User: The target is the NadR/Ttd14 AAA domain-containing protein from Bacillota, possibly a single domain of it.

Target sequence: MRLREPVVAIVGVCAAGKTTLAAGLNAAGIRAYSVPQEHSVVRRLWKHLHPDANILVMLDARWETARRRRPEIRYGPERLEEQRRRLAYARAECDLYLPTDDLSIEDVRQRVLAFIETWKEKERT

Starting minibinder: SSEFVKEIMENLKEFGYSKEEFEDLADFLIWILMAVLGISEEEAKRIVKEMYKEYVAYLERKNN

Predicted structure:
Amino acid sequence: MRLREPVVAIVGVCAAGKTTLAAGLNAAGIRAYSVPQEHSVVRRLWKHLHPDANILVMLDARWETARRRRPEIRYGPERLEEQRRRLAYARAECDLYLPTDDLSIEDVRQRVLAFIETWKEKERT
Amino acid sequence: SSEFVKEIMENLKEFGYSKEEFEDLADFLIWILMAVLGISEEEAKRIVKEMYKEYVAYLERKNN
């Protein structure tokens, strides 16, 4: 039986850390893509852009965290709620949901790497 | 192809986007058509203009 390599699609609200996580996984040799699902009228944008993706990771962050990470934000929390509506299908379908509010960049990367190892073990069985 | 464009149009109707909200989405729609369908920017712009005309016509019928 041929084992599939992990291919990760990453979605989440603005300021949740998608681009940073994708870069960290790529540096570790894992194919990973940040997908702007939070801006998308396409319900499952990640499936259209990356049909070979076999792991969906959804990152999240509270409004207070988003403001702290991006102090130049001039919109209120209602725009974050609109992003969550656009993410509803990803929330229901993701393999890993990870709020990042209290996690460092390294913590997030390590949590996702650990999940990927669990996923690989299931592929072997 | 036309199935992806139909999906987008159905989503816009379901979300209840206004004409002005469509106009704000135009650059994103151009980008996603290019990325998903592998078409040129010129062709994507043409498609988005047709989508806009159809969406405005839909809004006018719905509100009358």

Model: Every structure and binding effect discussed here is a computed prediction, and none is a measurement.

User: Classify the binder variant p.Ala26Glu + p.Glu41Lys as affinity-enhancing, affinity-reducing, or neutral toward the target.

Model: Neutral, by prediction. Binder positions 26, in helix 2, and 41, in helix 3, make no lasting contact with the target before or after, which probably explains why changing their charges matters little. Binder Phe15 loses contact with target Val41 at no evident cost. The starting design remains the parent sequence.

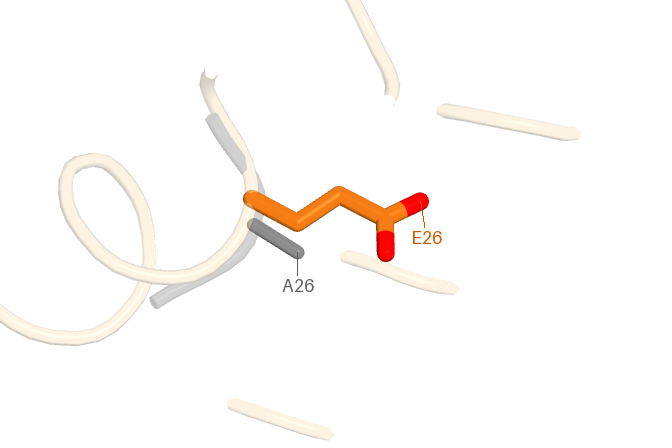
p.Ala26Glu is shown with the old side chain gray and the new one orange; target residues, blue in these close-ups, are too distant to appear. These views use one predicted model apiece and draw its polar contacts as dashes; a bond that most other predictions lack is treated as absent in the text.

User: Categorise p.Phe4Leu + p.Glu14Pro: affinity-enhancing, affinity-reducing, or affinity-neutral.

Model: Predicted to be affinity-reducing. In the parent's helix 1, Phe4 rests against target Val42 and His48, and Glu14 forms a salt bridge with target Arg43. The variant cannot be placed reliably on the target. Proline removes the charge and tends to disrupt helices, making it a plausible cause, though the two substitutions are not separated.

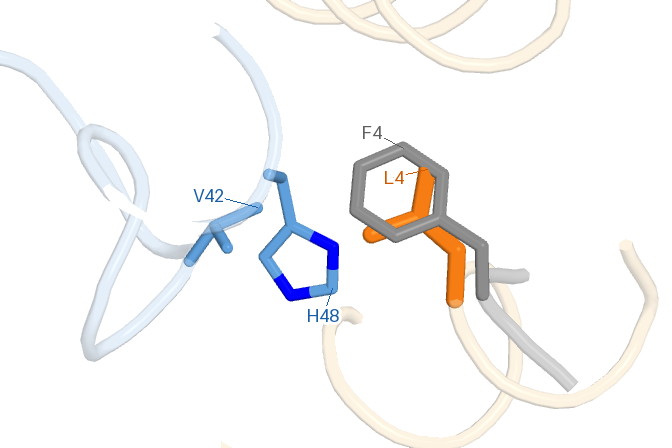
p.Phe4Leu is shown with target Val42 and His48.

User: Can I order p.Leu25Met + p.Val36Met without worrying about losing binding?

Model: No, binding is predicted to drop. Both sites lie in binder helix 2, where Leu25 touches target Val41 and Val36 sits against target His48 and Leu49. Methionine keeps both hydrophobic, but its longer chain may fit poorly in place of a compact valine. The variant's position is too uncertain to confirm that.

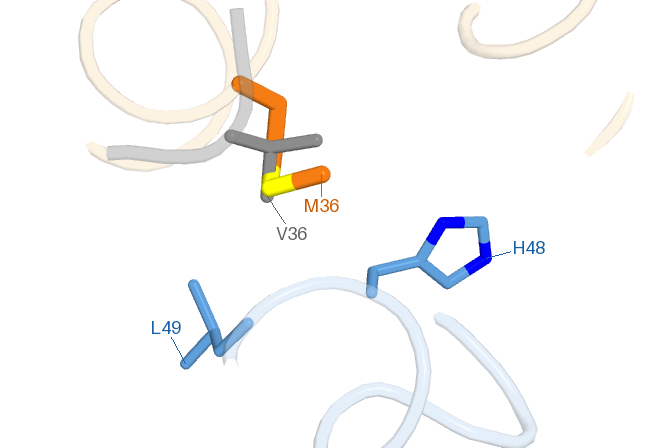
p.Val36Met is shown with target His48 and Leu49.

User: I only have budget for variants that improve binding. Does p.Phe4Val + p.Tyr17Leu qualify?

Model: It doesn't; predicted binding goes down. Tyr17, in a binder loop, lies against target Val41 and hydrogen-bonds to target Arg86, a bond leucine's side chain cannot make. Valine at binder position 4 has less reach toward target Val42 and His48. Either change could matter, and no dependable binding mode emerges.

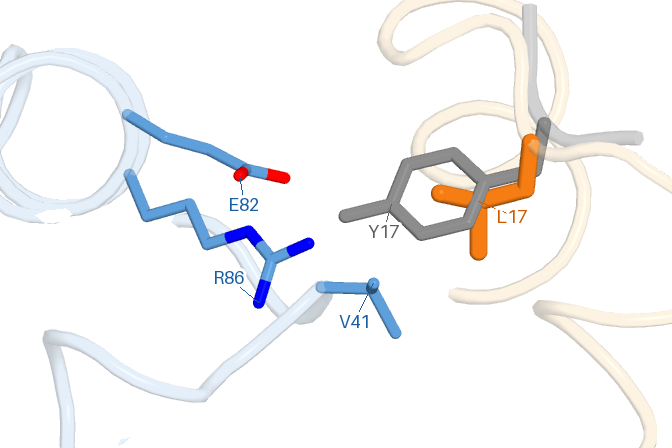
p.Tyr17Leu is shown with target Val41, Glu82 and Arg86.

User: Would p.Glu7Arg + p.Asn11Asp strengthen how the binder grips the target?

Model: No, the predicted grip weakens sharply. In binder helix 1, Glu7 hydrogen-bonds to target His48, and Asn11 to both target Arg43 and the backbone of target Val41. The new contacts are uncertain, but aspartate lacks asparagine's hydrogen-bond donor, and arginine brings positive charge near target Arg43. Both are possible liabilities.

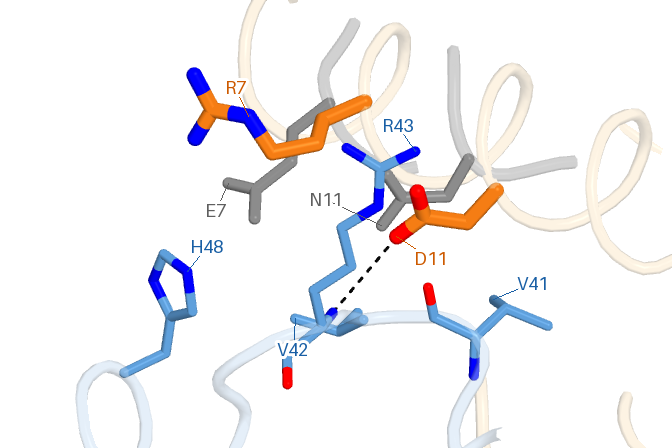
p.Asn11Asp and p.Glu7Arg are shown with target Val41, Val42, Arg43 and His48.

User: Classify p.Trp31Phe + p.Lys49Glu as affinity-enhancing, affinity-reducing, or neutral.

Model: Neutral in the predictions. Trp31 in binder helix 2 leans on target Pro36, which the smaller phenylalanine only grazes. Binder position 49, in helix 3, has no persistent target contact with either charge. The full tryptophan contact therefore seems dispensable. The parent sequence is unchanged.

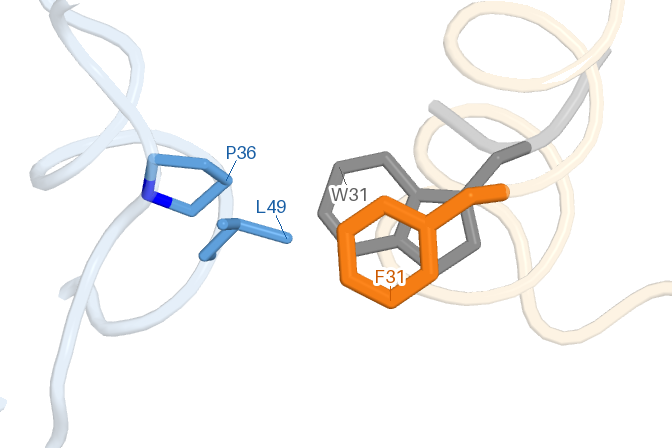
p.Trp31Phe is shown with target Pro36 and Leu49.

User: Which category fits p.Phe28Tyr + p.Val36Thr: affinity-enhancing, affinity-reducing, or affinity-neutral?

Model: Affinity-reducing, as modelled. Phe28 in binder helix 2 lies against target His39 and Ser40, while binder Val36 meets target His48 and Leu49. Each substitution introduces a hydroxyl into a nonpolar side chain, which can be costly to bury. That remains an inference, because the variant has no trustworthy placement.

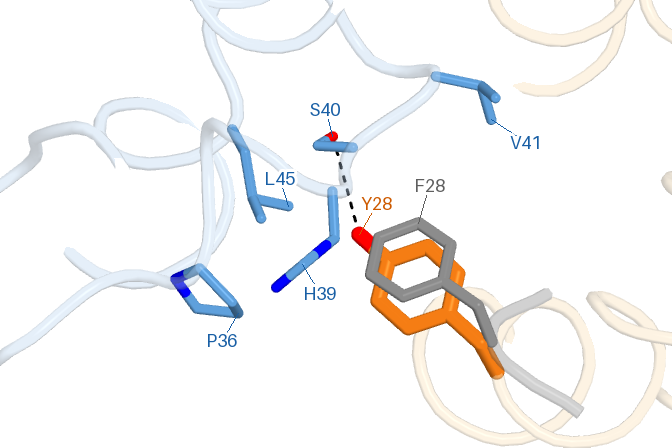
p.Phe28Tyr is shown with target Pro36, His39, Ser40, Val41 and Leu45.

User: Is p.Phe15Tyr + p.Ile32Val safe to order without losing binding?

Model: Yes, binding is predicted to improve. In binder helix 1, Phe15 presses on target Val41, whereas tyrosine brushes target Val41, Arg43 and Arg85. Shortening Ile32 in helix 2 loosens its contact with target Val42 and Leu45. Binder Asn11 also stops nestling against target Val41, and binder Phe28 leaves target His39. These lighter contacts do not explain the gain. This variant becomes the parent sequence.

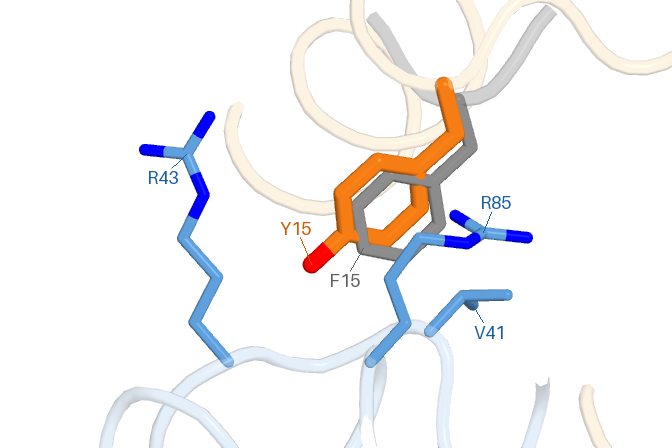
p.Phe15Tyr is shown with target Val41, Arg43 and Arg85.

User: Does p.Glu7Arg + p.Phe28Leu qualify for a budget reserved for improved binders?

Model: It doesn't; predicted binding falls steeply. Arginine again replaces the binder glutamate that hydrogen-bonds to target His48, and leucine removes the ring now resting on target Ser40 and Val41. No reliable complex is predicted. Both variants with Arg7 fare badly, but each carries a second substitution.

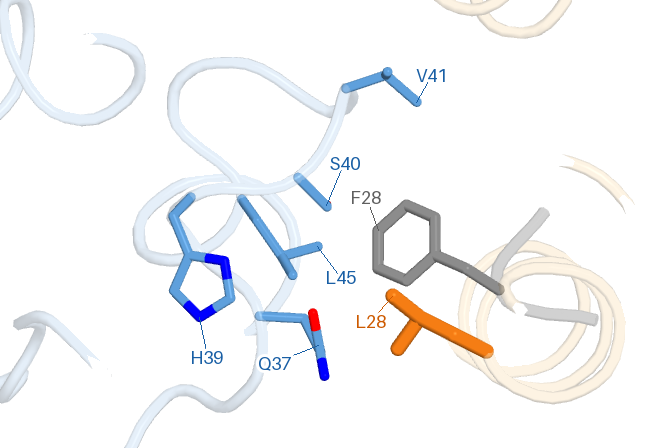
p.Phe28Leu is shown with target Gln37, His39, Ser40, Val41 and Leu45.

User: Would p.Leu25Met + p.Phe28Leu tighten the binder's hold?

Model: No, the predicted hold is far weaker. In the parent, Leu25 and Phe28 sit a helical turn apart and both touch target Val41. The variant's contacts cannot be read with confidence. Leu28 recurs in a large loss, suggesting that leucine cannot replace the broad, flat ring against target Ser40 and Val41.

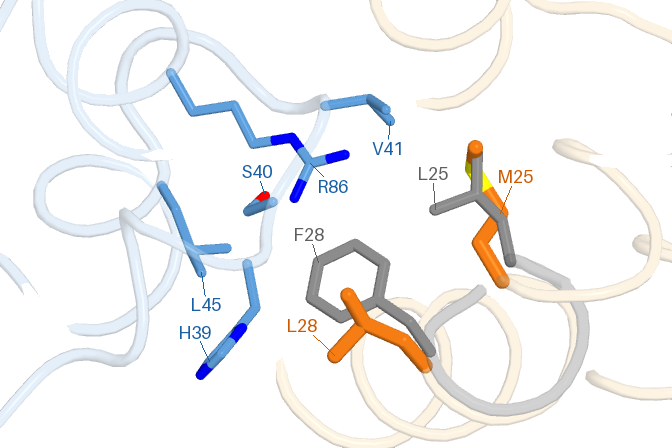
p.Phe28Leu and p.Leu25Met are shown with target His39, Ser40, Val41, Leu45 and Arg86.

User: Classify p.Tyr17Asp + p.Ala35Phe as affinity-enhancing, affinity-reducing, or neutral.

Model: Strongly affinity-reducing, by prediction, with no well-defined binding mode. Aspartate could in principle pair with target Arg86, Tyr17's hydrogen-bond partner, but it is short and has no ring to cover target Val41. Ala35 in binder helix 2 just reaches target Leu49, so a bulky phenylalanine might crowd that spot.

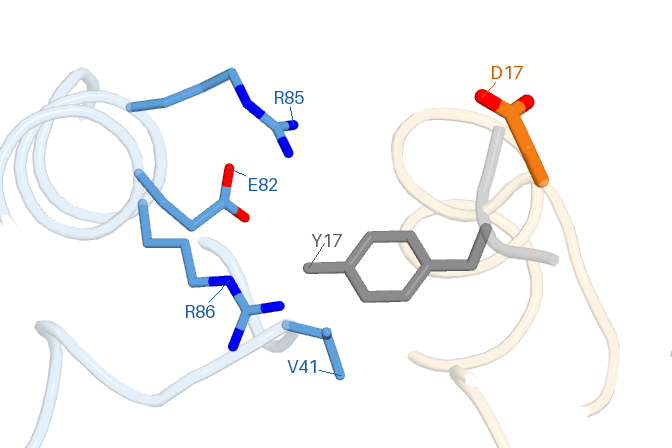
p.Tyr17Asp is shown with target Val41, Glu82, Arg85 and Arg86.

User: Categorise p.Glu7Ser + p.Val36Gln: affinity-enhancing, affinity-reducing, or affinity-neutral.

Model: Predicted to be heavily affinity-reducing. Serine is probably too short to keep binder Glu7's bond to target His48, and glutamine puts a polar amide where valine meets target His48 and Leu49. The variant's placement is unresolved, but losses alongside methionine, threonine and glutamine hint that position 36 prefers a compact hydrophobic residue.

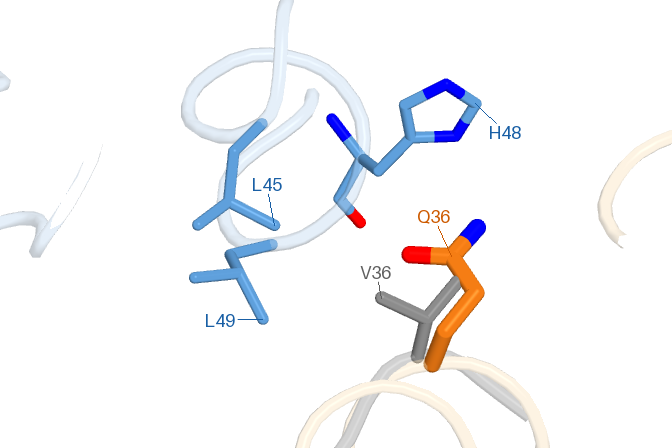
p.Val36Gln is shown with target Leu45, His48 and Leu49, with the variant overlaid on the parent's pose.

User: Can I order p.Leu12Glu + p.Leu25Phe and expect to keep binding?

Model: No, predicted binding drops a long way. Binder Leu12 in helix 1 and Leu25 in helix 2 both contact target Val41. Glutamate would put a charge against that nonpolar side chain, and phenylalanine would add rigid bulk. Without a credible bound structure, neither can be singled out.

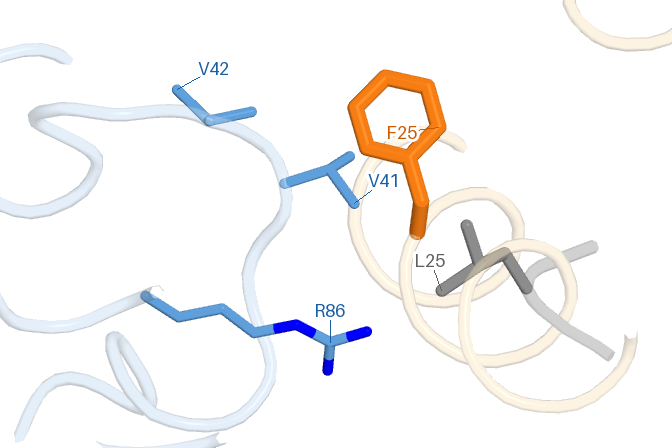
p.Leu25Phe is shown with target Val41, Val42 and Arg86, with the variant overlaid on the parent's pose.

User: If I pay only for improved binding, does p.Leu25Met + p.Leu29Asn qualify?

Model: It qualifies; predicted binding goes up substantially. Met25 keeps leucine's contact with target Val41. Leu29, also in binder helix 2, only skims that valine, and asparagine makes no consistent target contact. Meanwhile, binder Asn11 settles back against target Val41, and binder Phe28 gains target Pro36 and His39, so the interface may seat better overall. Met25 also appears in two losing variants, so its effect may depend on its partner. This pair joins the parent sequence.

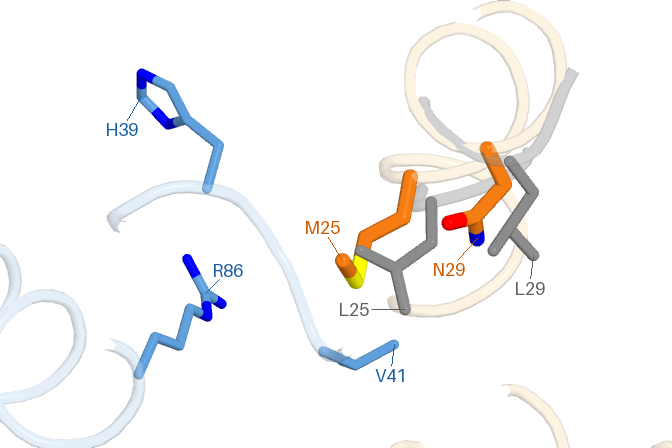
p.Leu25Met and p.Leu29Asn are shown with target His39, Val41 and Arg86.

User: Would p.Glu7Ser + p.Asn11Glu strengthen the grip?

Model: No, it greatly weakens the predicted grip. Binder Glu7 now lightly touches target Val42, Arg43 and His48, and serine loses those contacts. Glu11 gains a salt bridge with target Arg43 but gives up asparagine's hydrogen bond to the target Val41 backbone. Binder Tyr15 also slips off that valine. The new charge pair apparently cannot offset these losses.

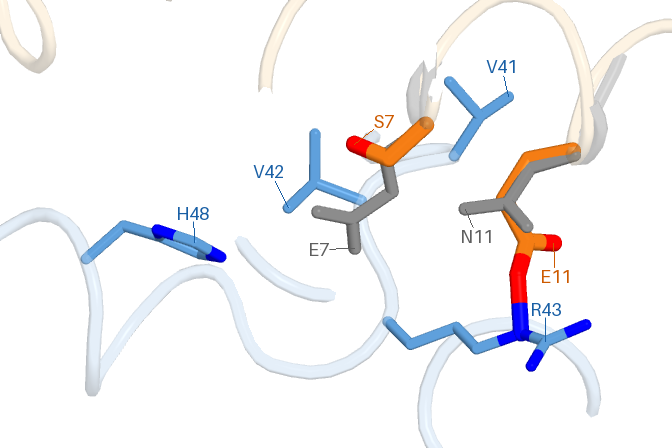
p.Asn11Glu and p.Glu7Ser are shown with target Val41, Val42, Arg43 and His48.

User: Classify p.Glu7Met + p.Phe28Tyr as affinity-enhancing, affinity-reducing, or neutral.

Model: Affinity-reducing, in the predictions. Met7 rests on target Val42, and Tyr28 hydrogen-bonds to target His39 but lacks phenylalanine's contacts with target Pro36 and Ser40. Binder Met25 shifts from target Val41 to His39, while binder Tyr15 gains target Arg86. The new contacts may be worth less than the packing they displace.

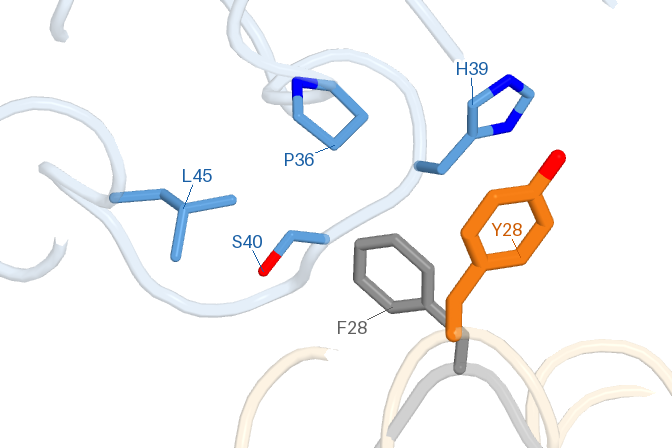
p.Phe28Tyr is shown with target Pro36, His39, Ser40 and Leu45.

User: Categorise p.Phe4Leu + p.Asp24Glu: affinity-enhancing, affinity-reducing, or affinity-neutral.

Model: Predicted to be affinity-enhancing. Leu4 keeps the contact with target Val42 but lets go of His48, and position 24 in binder helix 2 has no stable target contact either way. Binder Glu7 now lies against target Val42 and hydrogen-bonds to the target Arg43 backbone, while binder Ile8 gains target Val41. Helix 1 may fit more snugly, though neither substitution is isolated. The result also makes proline the likelier problem in the earlier Leu4 variant. Both substitutions are kept.

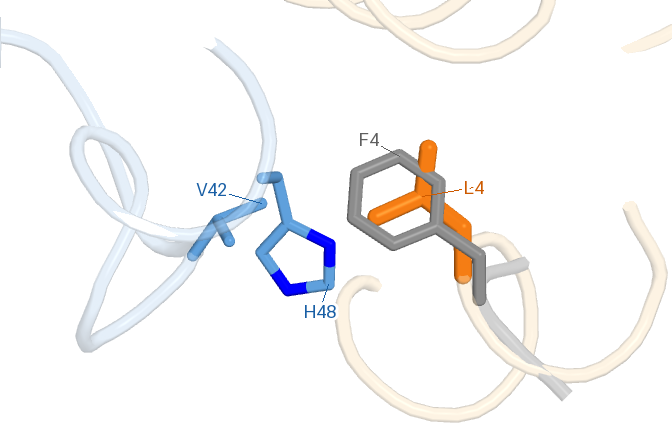
p.Phe4Leu is shown with target Val42 and His48.

User: Which design is best overall?

Model: The one from that round, carrying p.Phe4Leu + p.Phe15Tyr + p.Asp24Glu + p.Leu25Met + p.Leu29Asn + p.Ile32Val. It is predicted to bind far better than the start, with a confidently modelled interface.

Final sequence: SSELVKEIMENLKEYGYSKEEFEEMADFNIWVLMAVLGISEEEAKRIVKEMYKEYVAYLERKNN

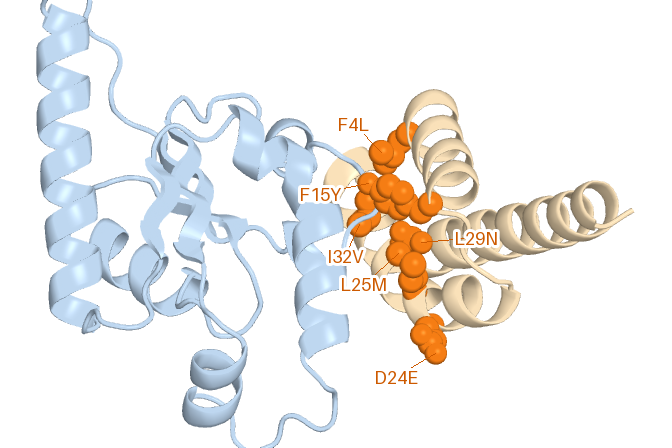
The whole final complex is shown with the target pale blue, the binder pale orange, and side chains that differ from the start as orange spheres.

User: What does this target want from a binder?

Model: The predictions favor hydrophobic cover for the target's Val41 and Val42 loop. Binder Ile8, Leu12, Tyr15, Tyr17 and Met25 surround Val41, while Leu4 and Ile8 meet Val42. Alongside, binder Phe28 spans target Pro36, His39 and Ser40, an aromatic at 31 reaches target Pro36, and compact valines at 32 and 36 meet target Leu45 and His48.

They also favor specific polar partners: binder Asn11 for the target's Val41 backbone and Arg43, Glu7 for the Arg43 backbone, Glu14 for its positive charge, and Tyr17 for target Arg86. Binder Glu21 sits near the like-charged target Glu82, but no round tests changing it.

The predictions argue against replacing binder Glu7, Asn11, Tyr17, Phe28 or Val36, and against proline in helix 1 or a charge at position 12. Since every substitution comes paired, these are patterns rather than isolated effects. An extra salt bridge or hydrogen bond does not appear worth losing the close fit around target Val41.